Student: What chemical problem does this site on the Streptomyces A-factor receptor protein pose?

Tutor: It mixes greasy and charged side chains on helices with loops that expose polar backbone. A binder has to cover the nonpolar surface without stranding polar groups. Every structure and outcome we discuss is a computational prediction about the interface, not a measurement.

Student: The target is: MAKQPRALRTYEQVLNAAAQEFAQHGYAEANLQRIAERTGMTKGALYGHFPSKRALATALVDHLEAATDHLLGGACAECGPPLDRLRSLLLALAVRIRRDVRMRAALRLVTETAQGAAKPPRLMDGVHERALELVLSAQQAGQVDPALPPEPVADLVVVVLFGAHCTDYARDGGDLPTRLGVLWDILVRALPPTRTAA

Our starting nanobody is: EVQLQASGGGLVQAGGSLRLSCAASGSIVYIYSMAWYRQSPGKERELVAKSVFGTASYADSVKGRFTISNDAAKNTVDLQMNSLKPEDTAVYYCNANVDTDPDGILPAESVWGQGTQVTVSS

The two are predicted to dock like this:
Amino acid sequence: MAKQPRALRTYEQVLNAAAQEFAQHGYAEANLQRIAERTGMTKGALYGHFPSKRALATALVDHLEAATDHLLGGACAECGPPLDRLRSLLLALAVRIRRDVRMRAALRLVTETAQGAAKPPRLMDGVHERALELVLSAQQAGQVDPALPPEPVADLVVVVLFGAHCTDYARDGGDLPTRLGVLWDILVRALPPTRTAA
Amino acid sequence: EVQLQASGGGLVQAGGSLRLSCAASGSIVYIYSMAWYRQSPGKERELVAKSVFGTASYADSVKGRFTISNDAAKNTVDLQMNSLKPEDTAVYYCNANVDTDPDGILPAESVWGQGTQVTVSS
Repeated sequence: MAKQPRALRTYEQVLNAAAQEFAQHGYAEANLQRIAERTGMTKGALYGHFPSKRALATALVDHLEAATDHLLGGACAECGPPLDRLRSLLLALAVRIRRDVRMRAALRLVTETAQGAAKPPRLMDGVHERALELVLSAQQAGQVDPALPPEPVADLVVVVLFGAHCTDYARDGGDLPTRLGVLWDILVRALPPTRTAA
Repeated sequence: EVQLQASGGGLVQAGGSLRLSCAASGSIVYIYSMAWYRQSPGKERELVAKSVFGTASYADSVKGRFTISNDAAKNTVDLQMNSLKPEDTAVYYCNANVDTDPDGILPAESVWGQGTQVTVSS
């Protein structure tokens, strides 16, 4: 693991402490004093990096946007059958969500509602777009029946990914990537290869 | 205390448009979330649109027809409703999550406005 300059390391420590606070409490209940305590810094020193609770939350939401762009862009570069590429994208997202507290915090931040959690709009839309592209490619390659409506298939992929995420937090020792792999294998069996509707 | 005032409801013919407005007043440091919900008789209140940290999202039933927008200078969030259908008839409620503490210690508040009736006739 490469060492970062001291100022950047402190910035990263503050942002991770904020992510832990937001992931646990959401924006409403998050407390800058607890964030300072997690890092061993004073509130004044914390303000040197982030001047407000808003600034911390915004940085985490920006992190989610950047991580989403990176993950969705990277999957297009690989060779392979379209369904295998879609599986790899979903598992990469699942691994990232499990390992990245900043991503989990930002997901909680952007889904906060008066009546509970809602789907993260930019990530879900991006996954849907990539899933749709890959389903269409799979249909062209004869891996998925072109008579199936591709948009609902892409919707189902999104539902499985984020549904698995939303239900995973209550499972001790849960492994979102492993669980999602099993769910994907079940889903793919429901997507028959090309055959003539006659 | 923080209060929300929803306005702009009314009667409109199918295919028409309405613009709802939700204005926040009181001690406000930051409104990080604003949302529009609707409730038809005999149904549960459903989320229609929300803006969280400037990112909008919409219920599938209104996507492409409704647009949420906010004006931070006026502490308002608007819902532009186009191509209205009779199924859109409901009481519309705005909700905001508001940070009232500049020190970032006290919890933010979830505040609801009074409903405004939207009726779409055939």

Numbering is sequential along each chain, with no antibody scheme. The first candidate combines Y30->W in the binder's CDR1 with I105->V in CDR3. Y30 rests against the target's Y27 and R54, and I105 against its N31 and Q33. What happens to complex formation?

Tutor: It is predicted to be favoured, so both changes enter the baseline. W30 keeps the same partners, V105 only grazes the target's N31, Q33 and K43, and binder T55 loses contact with target P121. The larger ring may cover Y27 and R54 better, but neither change can be credited alone.

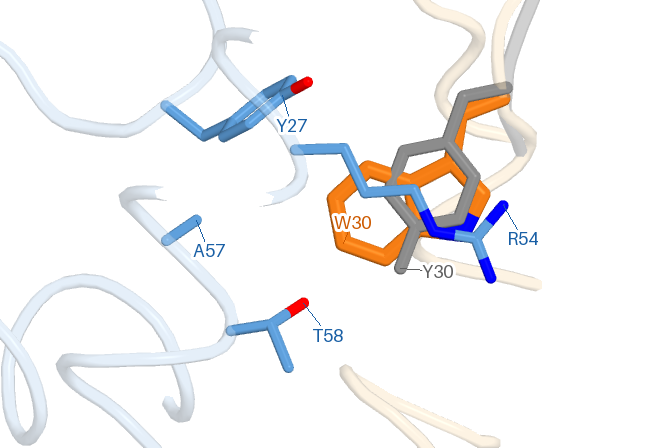
Y30->W near target Y27, R54, A57 and T58, with the old side chain gray, the new one orange and target residues blue. Here and below, any dashes link polar atoms that lie close in one sampled model; some don't hold up in repeat predictions, and the text doesn't count them.

Student: G104 in CDR3 forms a backbone-to-backbone hydrogen bond with target L32. Would G104->A hurt the binder's grip?

Tutor: Yes, predicted binding weakens greatly, and no reliable pose emerges. Glycine allows close approaches and unusual backbone angles, so even a methyl group may disrupt that bond.

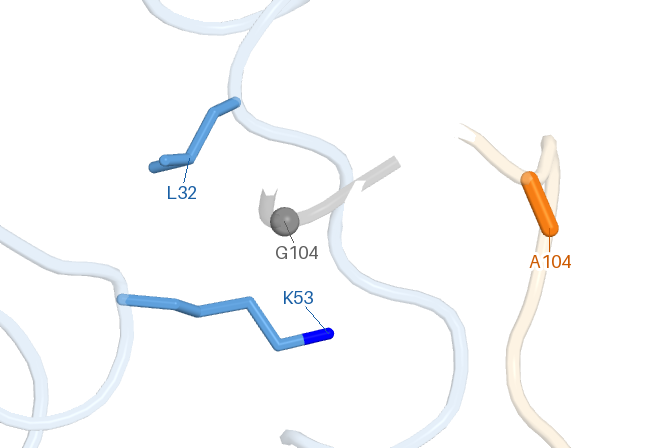
G104->A overlaid on the baseline pose, near target L32 and K53.

Student: A108, also in CDR3, touches target A28 and hydrogen bonds with it, backbone to backbone. With A108->F, would the binder hold on more firmly?

Tutor: No, far less firmly in the prediction, which cannot place it with confidence. A phenyl ring probably lacks room where the backbones meet.

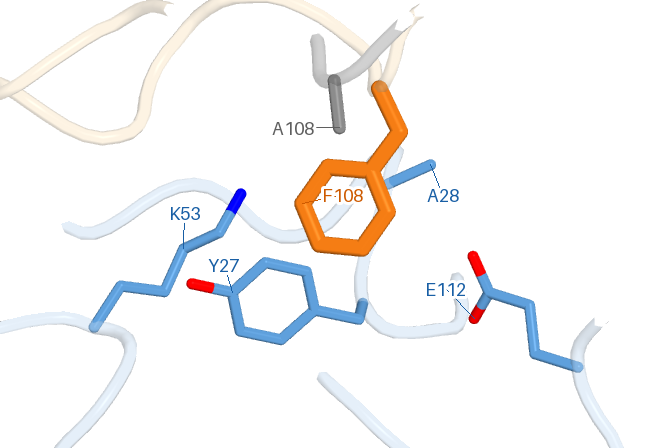
A108->F overlaid on the baseline pose, near target Y27, A28, K53 and E112.

Student: L106 in CDR3 only brushes the target's A28 and K53. Does L106->F count as a gain of binding?

Tutor: No, it is predicted to be about neutral, so leucine stays. Phenylalanine brushes the same residues, and binder K50 loses a contact with target A118. This side chain seems too peripheral for extra bulk to matter.

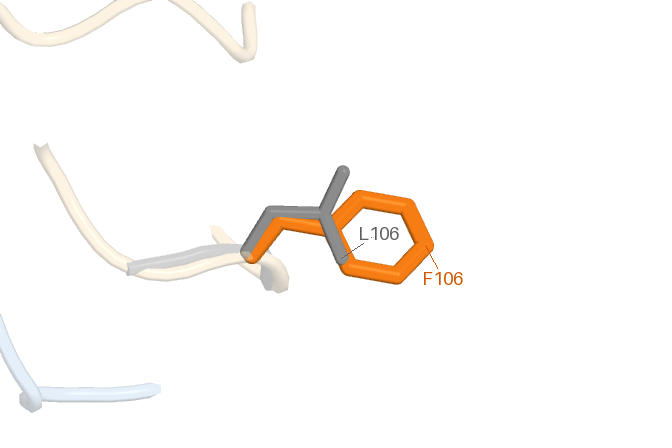
L106->F, with no target residue close enough to be drawn.

Student: D99 in CDR3 lies against target Y27 and hydrogen bonds to it. How does D99->N change predicted affinity?

Tutor: It falls steeply, leaving no trustworthy pose. Asparagine is nearly the same size but neutral, with a hydrogen bond donor replacing one acceptor. The charged carboxylate may be the better partner for Y27, and may also suit the target's nearby K53.

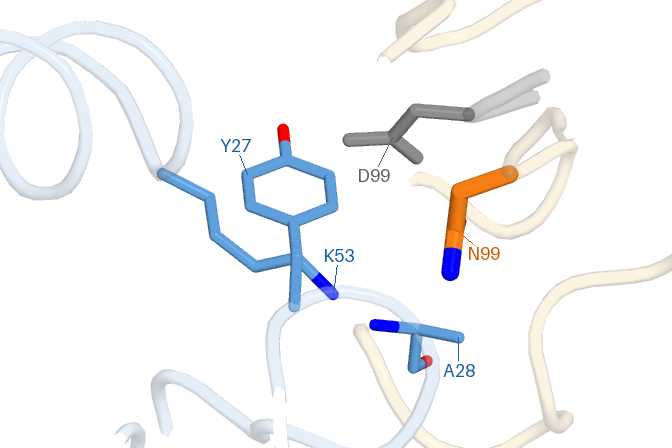
D99->N overlaid on the baseline pose, near target Y27, A28 and K53.

Student: F53 in CDR2 sits against the target's Y27, A57, V61 and L109, while the backbone of P102 in CDR3 hydrogen bonds to target Y47. How does F53->L with P102->Y compare with the baseline?

Tutor: It falls far short in predicted affinity, and its placement is uncertain. Leucine might fit that hydrophobic patch poorly, or losing proline might loosen CDR3. The pair cannot tell us which.

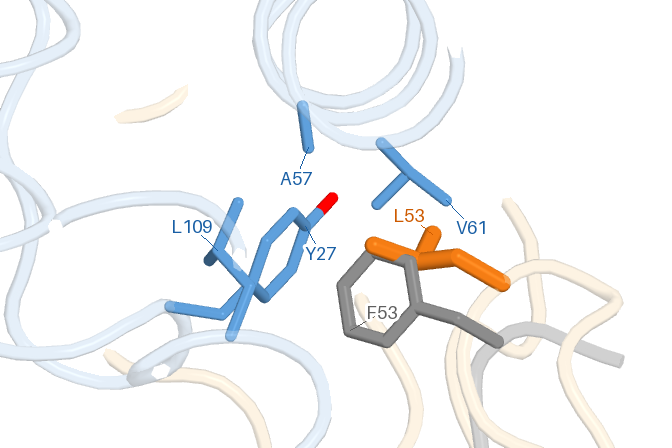
F53->L near target Y27, A57, V61 and L109.

Student: Y32 in CDR1 also leans on target Y27. What does Y32->I do to complex formation?

Tutor: It is predicted to be strongly disfavoured, with no dependable binding geometry. Isoleucine is hydrophobic, but its short, branched shape probably cannot replace a flat ring against Y27.

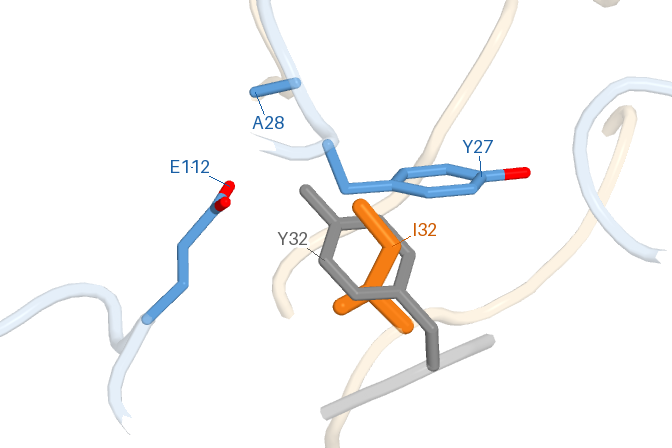
Y32->I overlaid on the baseline pose, near target Y27, A28 and E112.

Student: Would Y32->V together with V105->F hurt the grip? Y32 has that Y27 contact, and V105 skims the target's N31, Q33 and K43.

Tutor: Yes, the modelled grip is much weaker, and the pose is unresolved. Given the isoleucine result, losing the ring at 32 could be enough, so phenylalanine at 105 cannot be judged separately.

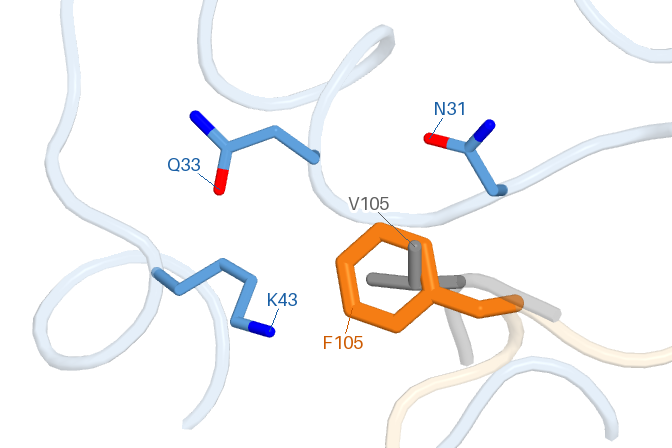
V105->F near target N31, Q33 and K43.

Student: W30 lies against the target's Y27 and R54. Would W30->N hold on more firmly?

Tutor: No, it is expected to hold less firmly. N30 keeps R54 but loses Y27. Elsewhere, the binder's Y32 and F53 pick up R54, its D99 gains a salt bridge with target K53, and its K50 loses target A118. The additions apparently do not make up for a broad ring against Y27.

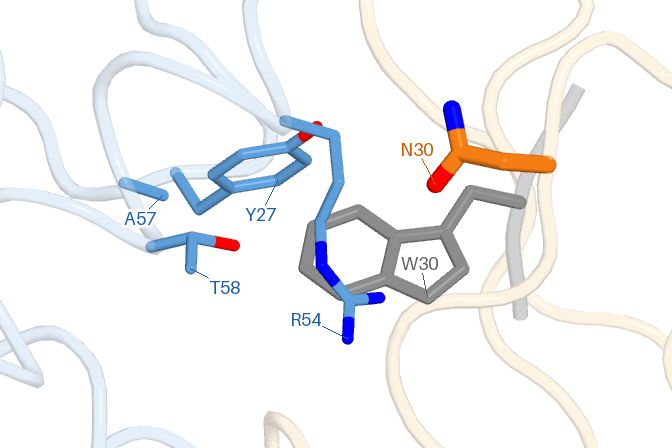
W30->N near target Y27, R54, A57 and T58.

Student: Starting again from tryptophan against Y27 and R54, is W30->R a gain of binding?

Tutor: No, it is a large predicted loss, without a credible pose. Arginine removes the ring and brings positive charge near the target's R54 and K53, which plausibly repel it.

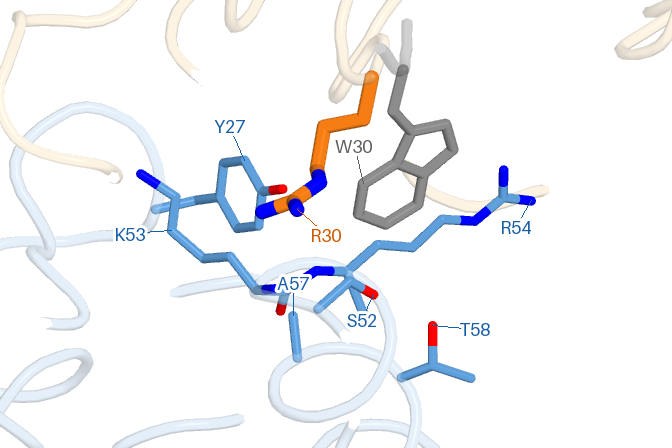
W30->R overlaid on the baseline pose, near target Y27, K53 and R54.

Student: Back at A108, with its contact and backbone bond to target A28, how does predicted affinity respond to A108->Y?

Tutor: It drops sharply, and the binder finds no convincing position. As with phenylalanine, crowding is the likely cause, and a hydroxyl would not relieve it.

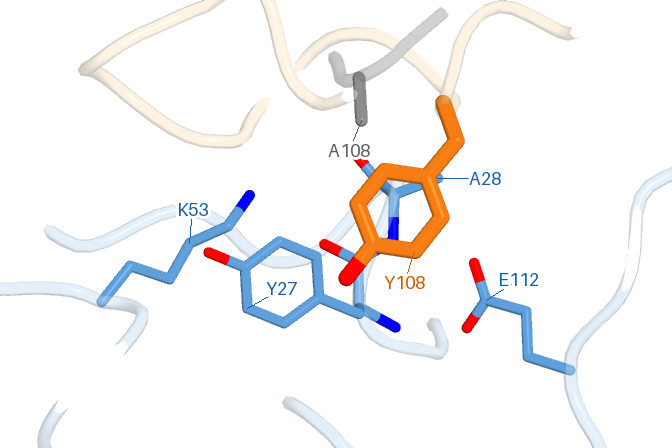
A108->Y overlaid on the baseline pose, near target Y27, A28, K53 and E112.

Student: How does W30->M with D99->F compare with the baseline? W30 touches target Y27 and R54, and D99 touches and hydrogen bonds to Y27.

Tutor: Its computed affinity is far lower, and no pose can be trusted. Two partners of Y27 change at once. Since even asparagine fares badly at 99, losing the carboxylate may suffice, leaving methionine's effect unknown.

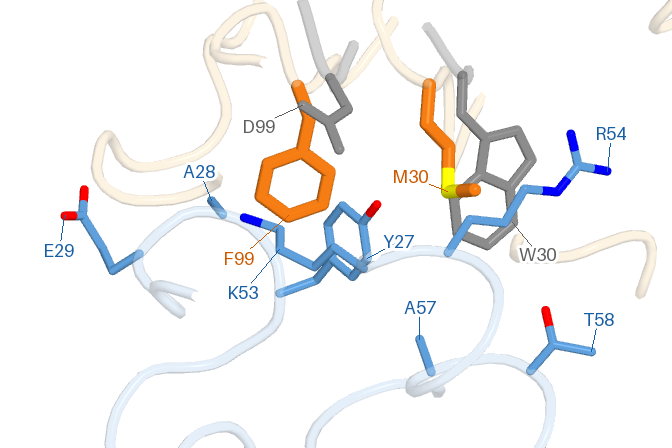
W30->M and D99->F overlaid on the baseline pose, near target Y27, K53 and R54.

Student: F53 covers the target's Y27, A57, V61 and L109. What does F53->M do to complex formation?

Tutor: It is predicted to be favoured, and M53 joins the baseline. Methionine keeps those partners and adds target V110, although binder K50 loses target A118. A flexible, unbranched chain may follow this uneven hydrophobic surface better than a rigid ring.

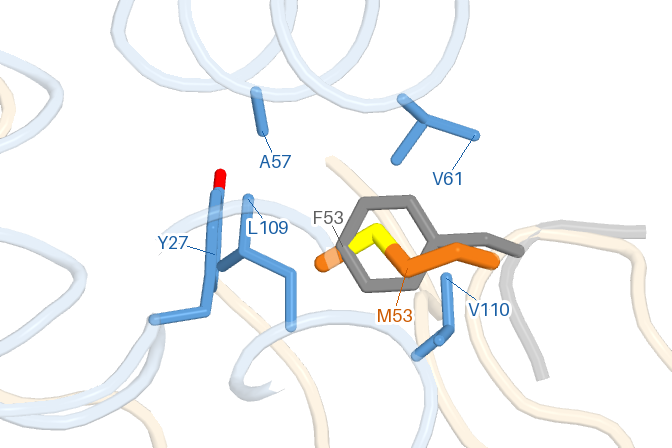
F53->M near target Y27, A57, V61, L109 and V110.

Student: Would Y32->S, replacing the ring that leans on target Y27, hurt the grip?

Tutor: Yes, predicted binding is far weaker, with no well-defined complex. Serine keeps a hydroxyl but has little reach. Together with isoleucine, it suggests that neither a hydroxyl nor hydrophobicity alone replaces tyrosine.

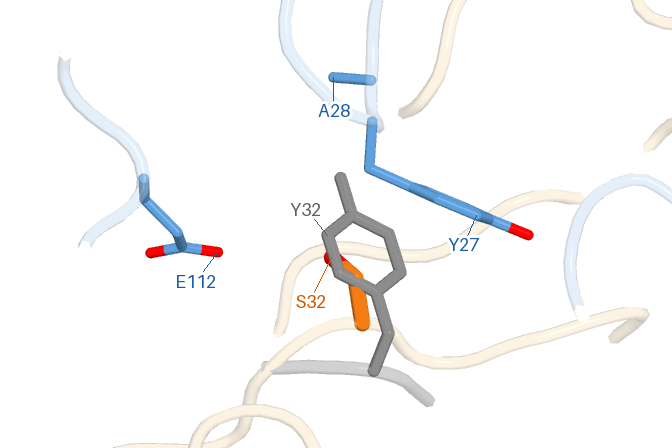
Y32->S overlaid on the baseline pose, near target Y27, A28 and E112.

Student: M53 spans the patch from target Y27 to V110, and G104 has its backbone bond to target L32. Would M53->T with G104->I hold on more firmly?

Tutor: No, the prediction is for a much looser hold and an uncertain pose. Threonine may be too short and polar for the patch, but isoleucine sits where even alanine is poorly tolerated and could explain the result alone.

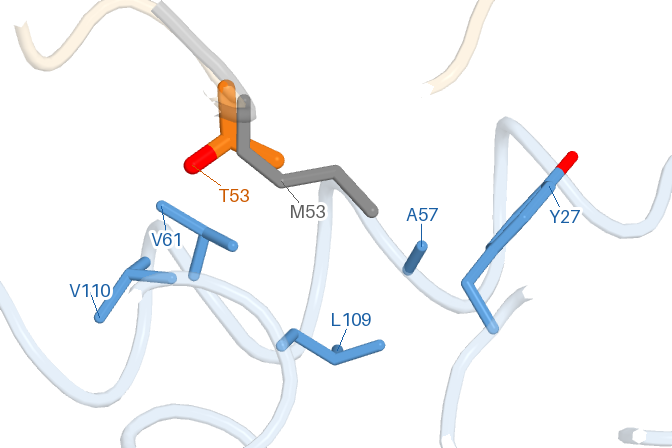
M53->T overlaid on the baseline pose, near target Y27, A57, V61, L109 and V110.

Student: Which design comes out best overall?

Tutor: The one carrying Y30->W, I105->V and F53->M. Its predicted binding is far better than the starting design's, though its modelled interface is only moderately confident.

Its sequence is: EVQLQASGGGLVQAGGSLRLSCAASGSIVWIYSMAWYRQSPGKERELVAKSVMGTASYADSVKGRFTISNDAAKNTVDLQMNSLKPEDTAVYYCNANVDTDPDGVLPAESVWGQGTQVTVSS

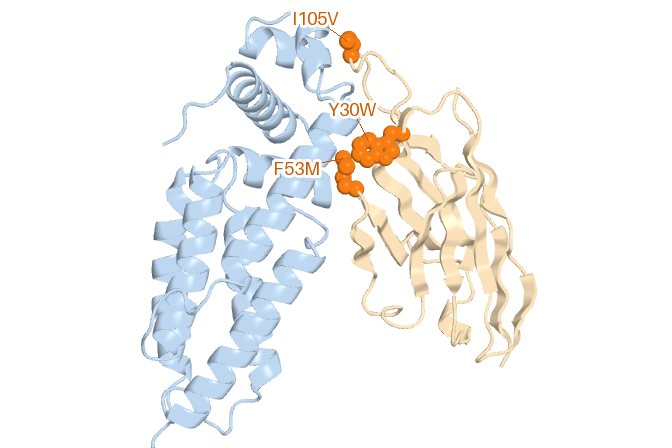
The whole final complex, with the target pale blue, the binder pale orange and side chains that differ from the start as orange spheres.

Student: So what does this target want from a binder?

Tutor: The predictions favour surrounding target Y27 with a large aromatic at binder position 30, tyrosine at 32 and aspartate at 99. At 53 they favour methionine, whose flexible hydrophobic chain reaches from Y27 across A57, V61, L109 and V110.

In CDR3 they favour glycine at 104 and alanine at 108, where the backbone bonds to the target's L32 and A28. The side chains at 105 and 106 make only light contact. The final model also has the binder's S33 and N97 hydrogen bonding to target E112 and its K50 forming a salt bridge there, though no candidate changes those positions.

They argue against a small polar or positively charged residue at 30, losing the ring at 32, neutralising 99, adding a side chain at 104 and placing a bulky ring at 108.